Interviewer: What is the target, and where is the site?

Designer: It is a MarR family transcriptional regulator from Bacillales, and the site is mostly helical, with some loop residues. All the structures and binding effects here come from computation rather than measurement.

Interviewer: The target sequence is MERVSGIDEWMESTEYFHYIEQMIERNFKQQYGLSLREFCVLYNLYKQPEKRCKINDLIQSVRLSQSAMSRLVNRLERGETPYVCRNECAQDQRATIICLTDKGIEVAERMMQQYRKLLDKVDFNNIDMLLTATKASLGKE

The starting minibinder, 65 residues long, is MSFLMVQFLLDKVKENRKIVEKAAAKHPTPKLERMFRILDQIEDALNNGAPSEEVRNLIVELRDA

The two are predicted to dock like this:
């Protein structure tokens, strides 16, 4: 029984990505007590030369709503050994700067290693729908 | 769509744009121009959090360009 194959493939791809994301999320919560989204914030800070950036740039890089980002930053800041801290610019009251702490750098590095190991086990070849579409379009000449 | 799927598709848009650019540099056509426009639309949709159906329909348009 073959239904509309394009829709079925899309739905299967979205379910597969959701499954992978849940697997990574469970691993990160079990090993580090952190979500995948929290890791993405730590990673984007880690990539910066000074391990800091404006919160509005994080919102764009991580693609979260402003409220979701605020909640995530609050979670990373809480406790006796926070992973991030806030520095406010004295001359620009609208510029909130988020910085990695030393502990934030350490956990980001461990999570980066684990993230690579988890994704190395994933087969993305069957779900590259964009390349398939591009090749099909180019091949119709 | 999940965060991972959006990131994967954005990376793939960049790769596919390079493939189309190489083809257009040798022999530009209206079809290749349509493919560029659709890739740009996919990137915009992903960055703006568009519904999954919108992204899927754009990929179908790319296939049928």
């Amino acid at each position: 029984m073959e239904r509309v194959s394009g829709i079925d493939e899309w739905m299967e791809s979205t379910e597969y990505f959701h499954y992978i994301e849940q697997m990574i999320e469970r691993n990160f919560k079990q090993q580090y007590g952190l979500s995948l989204r929290e890791f993405c914030v730590l990673y984007n800070l880690y990539k910066q030369p000074e391990k800091r950036c404006k919160i509005n740039d994080l919102i764009q890089s991580v693609r979260l709503s402003q409220s979701a980002m605020s909640r995530l930053v609050n979670r990373l800041e809480r406790g006796e050994t926070p992973y991030v801290c806030r520095n406010e610019c004295a001359q620009d009251q609208r510029a909130t700067i988020i910085c990695l702490t030393d502990k934030g750098i350490e956990v980001a590095e461990r999570m980066m290693q684990q993230y690579r190991k988890l994704l190395d086990k994933v087969d993305f070849n069957n779900i590259d729908m964009l390349l398939t579409a591009t090749k099909a379009s180019l091949g119709k000449e | 769509m999940s965060f991972l799927m959006v990131q994967f598709l954005l990376d793939k848009v960049k790769e596919n744009r390079k493939i189309v650019e190489k083809a257009a540099a040798k022999h530009p056509t209206p079809k290749l121009e349509r493919m560029f426009r659709i890739l740009d639309q996919i990137e915009d949709a992903l960055n703006n959090g568009a519904p999954s159906e919108e992204v899927r329909n754009l990929i179908v348009e790319l296939r049928d360009a």

The first mutant combines N16→S and R63→E. Binder N16 touches target L130 and hydrogen-bonds to T134, while binder R63 meets target A133 and K140. Does this improve binding?

Designer: Yes, an improvement is predicted, and this becomes the current lead. Serine keeps the bond to target T134. Glutamate adds a salt bridge to target R3 and hydrogen bonds to V4 and S5. The charge reversal plausibly suits that arginine, though neither mutation is tested alone.

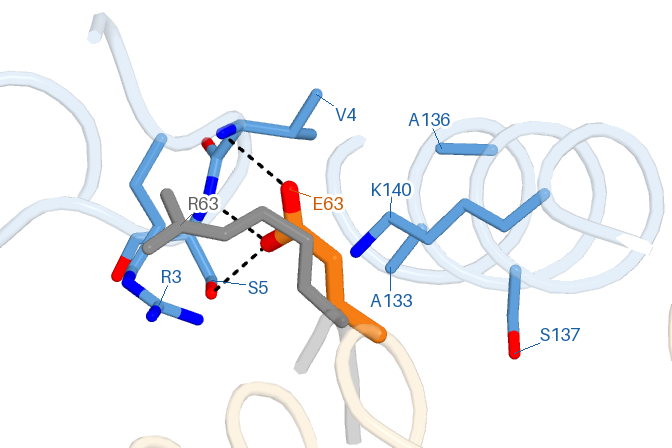
R63→E beside target R3, V4 and S5, with the old side chain gray, the new one orange and target residues blue. Here and below, any dashes link polar atoms that lie close in one sampled model; only those that persist from model to model count as bonds in the text.

Interviewer: Binder V60 rests against target R3. Could V60→G boost affinity?

Designer: No, predicted binding stays level, so valine remains. Glycine's backbone hydrogen-bonds to target R3, perhaps offsetting the lost packing.

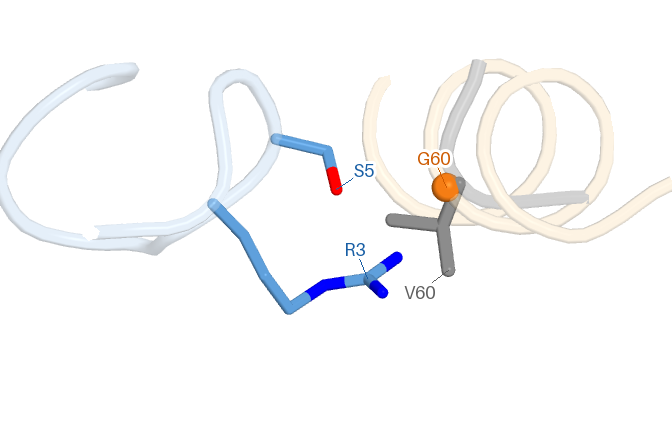
V60→G near target R3 and S5.

Interviewer: Binder K31 contacts target S137 and E141, and binder I42 touches target L130. Tell me if K31→Q with I42→R compromises binding.

Designer: Yes, severely in the prediction, and both are dropped. No reliable pose emerges. A charge beside hydrophobic target L130 may be costly, but either mutation could be responsible.

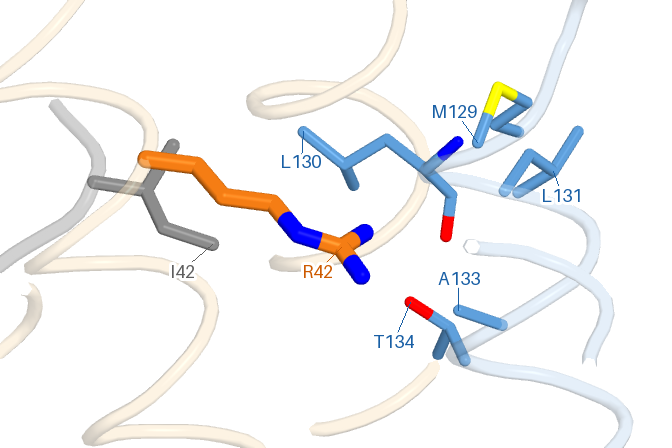
I42→R laid onto the earlier design's pose, near target M129, L130 and L131.

Interviewer: Binder L4 lies against target F17, I20, E21 and L119, while binder N47 grazes target R63. Is L4→R with N47→Y an improvement?

Designer: No, a large computed regression. The mutant cannot be placed with confidence, so I can only suggest that arginine is too long for that partly hydrophobic space.

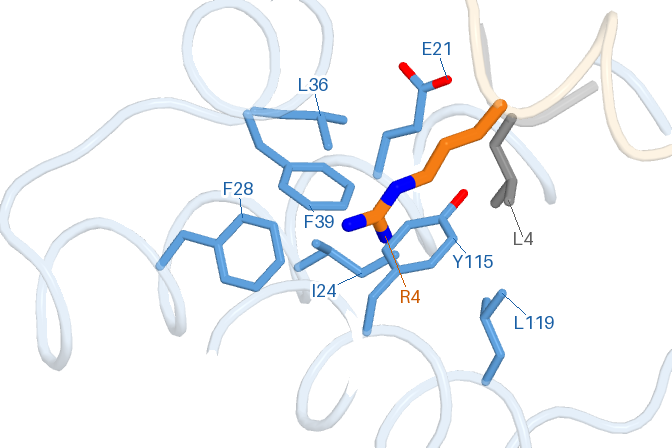
L4→R laid onto the earlier design's pose, near target E21, Y115 and L119.

Interviewer: Binder V55, in helix 3, sits against target W10. Could V55→F boost binding?

Designer: No, it is expected to reduce binding sharply. There is no dependable pose, but a phenyl ring may crowd the tryptophan where valine fits.

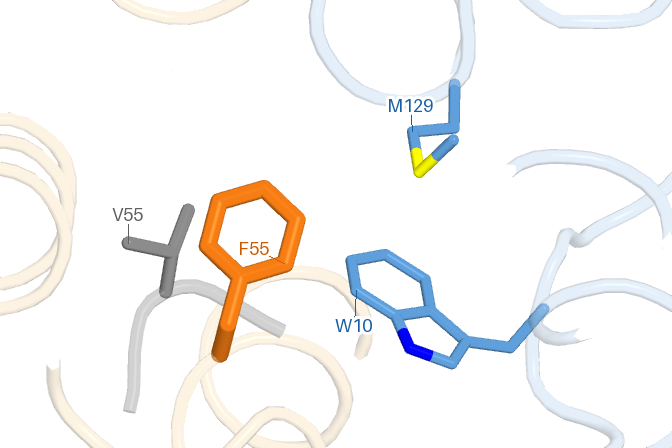
V55→F near target W10 and M129.

Interviewer: Binder M35 touches target T134, S137 and L138, and binder L46's backbone bonds to target R63. Tell me if M35→L with L46→I compromises binding.

Designer: No, modelled binding is intact, though neither is kept. Leucine retains only target L138, and isoleucine just brushes target R63, suggesting that the lost contacts matter little.

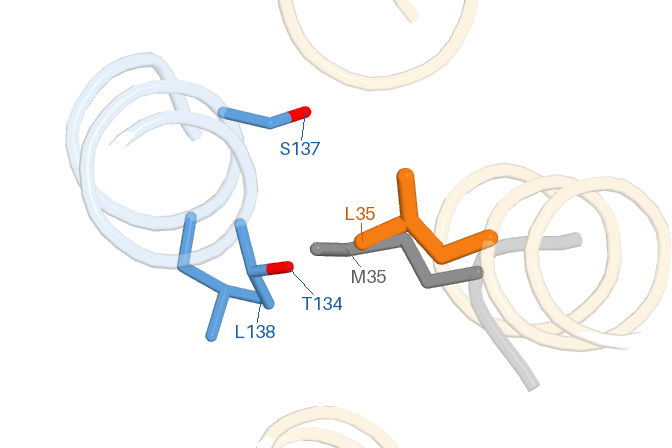
M35→L near target T134, S137 and L138.

Interviewer: Binder M5 contacts target W10, T14 and F17. Binder K12 touches target L130 and salt-bridges to D128. Does M5→Q with K12→R represent an improvement?

Designer: Yes, a predicted one, and both join the current lead. Glutamine hydrogen-bonds to target T14 while staying against F17, and arginine preserves the salt bridge. Binder L9 also gains target W10, and binder I19 reaches target K135 and L138. The new hydrogen bond may help, but the credit belongs to the pair.

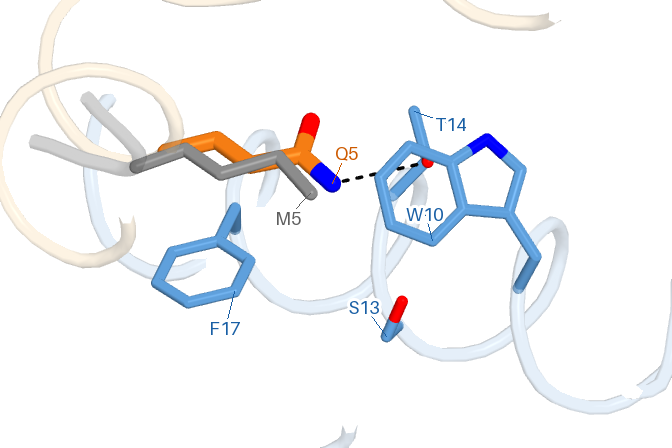
M5→Q near target W10, T14 and F17.

Interviewer: Binder K31 bonds to the backbone of target S137 and touches E141. Could K31→F boost affinity?

Designer: No, it is expected to stay level, and lysine stays. The ring lies against target L138 and E141, apparently trading a hydrogen bond for comparable packing.

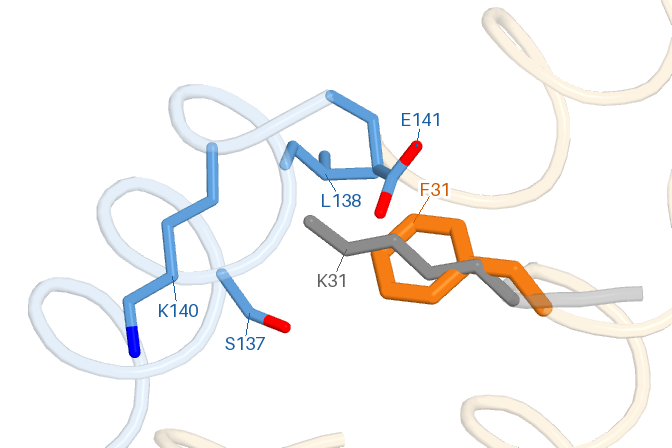
K31→F near target S137, L138 and E141.

Interviewer: Binder S52 hydrogen-bonds to target W10, while binder E53 has no consistent target partner. Tell me if S52→M with E53→I compromises binding.

Designer: Yes, computed binding is badly compromised. Methionine touches target W10 without the hydrogen bond, and isoleucine finds no stable contact. Binder Q5 and L9 lose target T14 and W10, respectively. Serine may help seat this region, though the effects aren't separated.

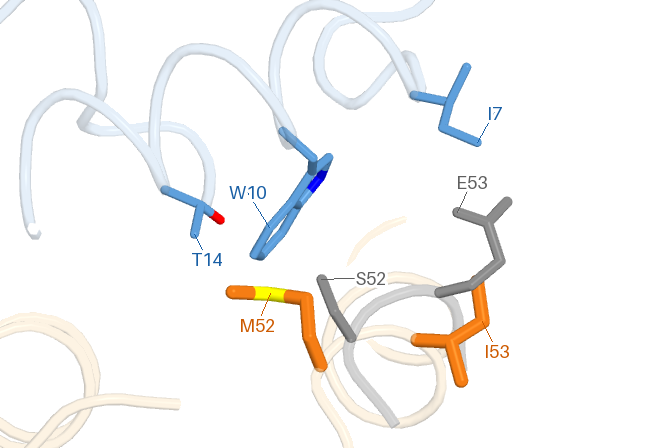
S52→M and E53→I with target I7, W10 and T14.

Interviewer: Binder F3 touches target R37 and C40. Binder R56 meets target I7 and W10 and bonds to the S5 backbone. Is F3→Y with R56→A an improvement?

Designer: No, predicted binding is neither better nor worse, so neither carries forward. Tyrosine keeps the ring's contacts and adds a backbone bond to target E21, while alanine retains only target W10. Gains and losses may cancel.

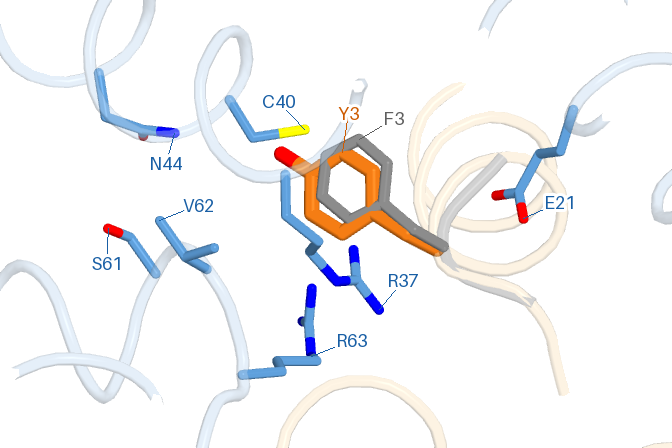
F3→Y near target E21, R37 and C40.

Interviewer: Binder R12 pairs with target D128 and touches L130, and binder L46's backbone bonds to target R63. Could R12→Y with L46→H boost binding?

Designer: No, a steep reduction is predicted, with no trustworthy pose. Tyrosine cannot supply the salt bridge, a plausible cause, although histidine may contribute.

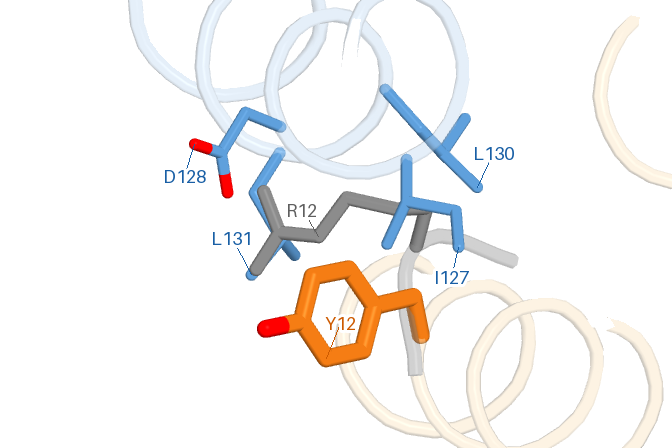
R12→Y near target D128 and L130.

Interviewer: Binder L9 contacts target W10 and L130. Tell me if L9→I compromises binding.

Designer: No, it holds in the model, and the current lead stands. Isoleucine keeps target W10 but loses L130, which binder V13 picks up, possibly compensating.

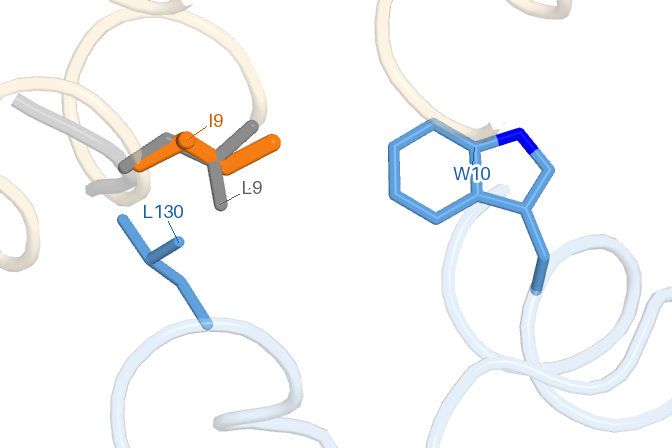
L9→I near target W10 and L130.

Interviewer: Binder I42 and I59 both touch target L130, and the latter also meets target W10. Does I42→V with I59→T improve binding?

Designer: No, it is a predicted regression. Valine scarcely reaches target L130, while threonine touches target S5 and L130 but loses W10. Together they probably thin the hydrophobic packing.

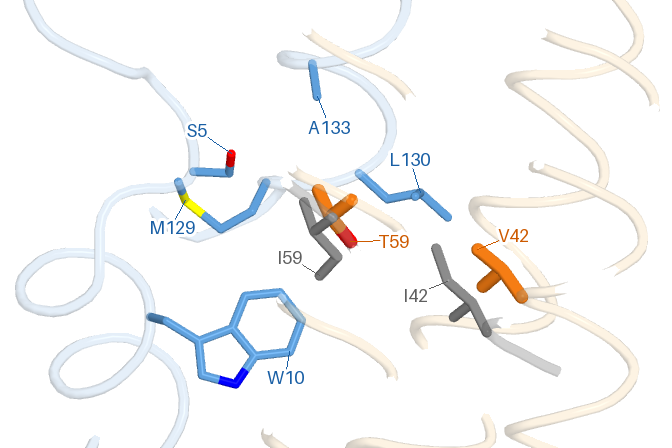
I42→V and I59→T near target S5, W10 and L130.

Interviewer: Binder L4 currently nestles against target F17, I20 and L119. Could L4→S boost affinity?

Designer: Yes, a boost is predicted, and serine enters the current lead. It keeps target F17 and hydrogen-bonds to E21 and Y115, while neighbouring binder F3 gains target F39, Y43 and Y115. A small hydroxyl side chain seems to satisfy polar groups here and let the adjacent ring settle in.

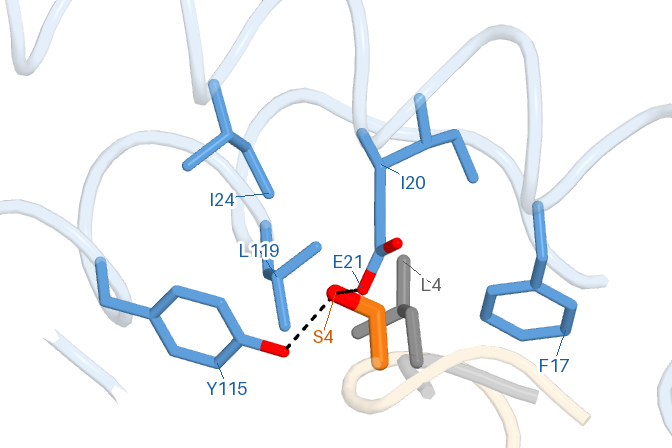
L4→S near target F17, E21 and Y115.

Interviewer: Binder I59 rests against target W10, M129 and L130. Tell me if I59→R compromises binding.

Designer: Yes, modelled binding is compromised, so isoleucine stays. Arginine keeps target M129 and L130 but, like threonine, loses W10. This patch probably prefers a nonpolar side chain.

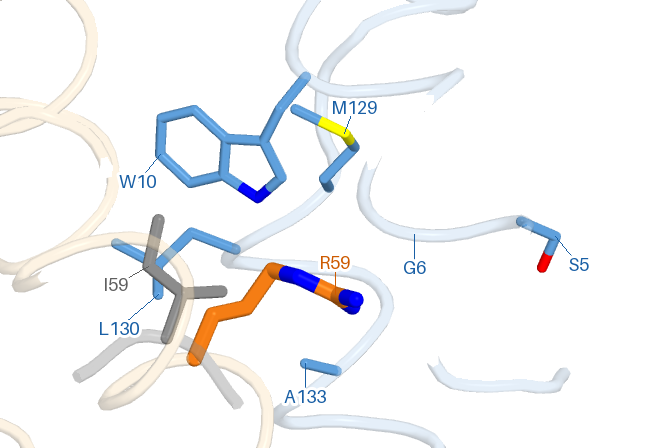
I59→R near target W10, M129 and L130.

Interviewer: Binder F3 now touches target F39, C40, Y43 and Y115, with a backbone bond to E21. Is F3→W an improvement?

Designer: No, a computed regression. Tryptophan keeps all those contacts, so they don't explain it. Binder Q7 loses its hydrogen bond to target Y43, perhaps disturbed by the larger ring.

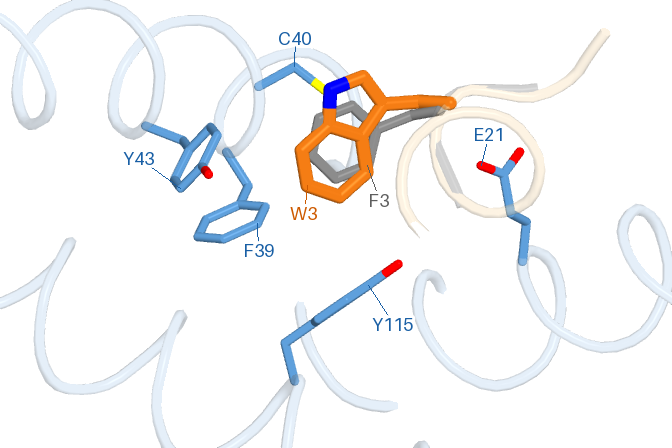
F3→W near target F39, C40, Y43 and Y115.

Interviewer: Binder R56 contacts target S5, I7 and W10, and binder I59 covers target W10, M129 and L130. Could R56→Y with I59→V boost binding?

Designer: No, predicted binding stays level, and neither is adopted. Tyrosine bonds to the backbones of target S5 and I7 and spreads onto G6 and M129. Valine keeps isoleucine's partners, which may be why it is tolerated, but the broader contact brings no evident gain.

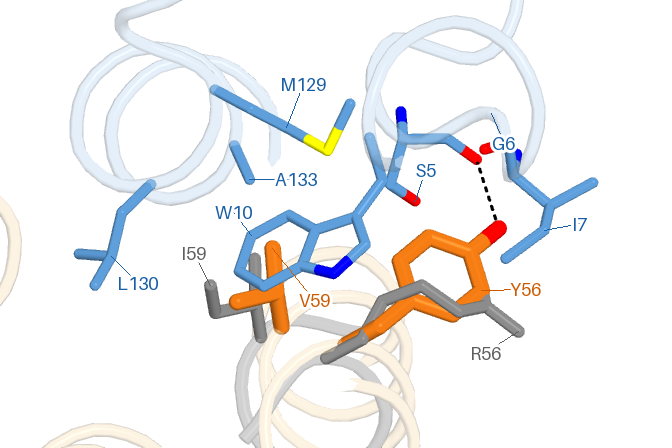
R56→Y and I59→V near target S5, I7, W10 and M129.

Interviewer: Which design comes out best overall?

Designer: The one carrying L4→S, M5→Q, K12→R, N16→S and R63→E. It is predicted to bind far better than the starting design, with a confidently modelled interface.

Its sequence is MSFSQVQFLLDRVKESRKIVEKAAAKHPTPKLERMFRILDQIEDALNNGAPSEEVRNLIVELEDA

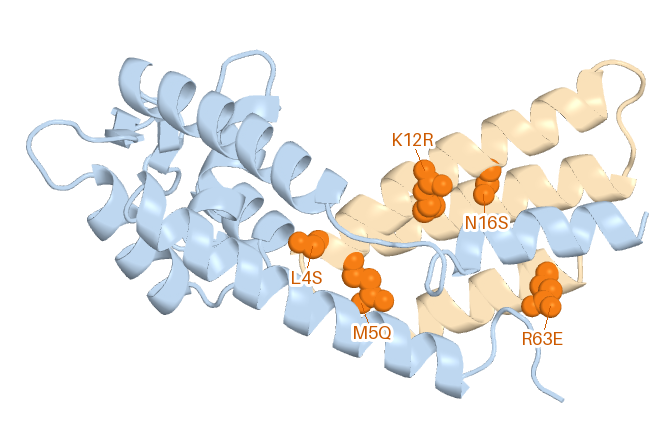
The final complex, with the target pale blue, the binder pale orange and side chains that differ from the start as orange spheres.

Interviewer: What does this target want from a binder?

Designer: The predictions favor nonpolar packing on target W10 and L130, supplied by binder L9, I42, V55 and I59, with well-matched polar groups around it. In helix 1, they favor a single aromatic ring at position 3 and a small serine at 4, facing target E21 and Y115.

On evidence from paired mutations, they also favor binder glutamine at 5 for target T14, a positive charge at 12 for target D128, serines at 16 and 52 for target T134 and W10, and glutamate at 63 for target R3.

They disfavor tryptophan at binder position 3, phenylalanine at 55 and arginine at 59. Less certainly, because each comes with a second mutation, they argue against arginine at 4 or 42, threonine at 59, and giving up the salt bridge at 12 or the hydrogen bond at 52.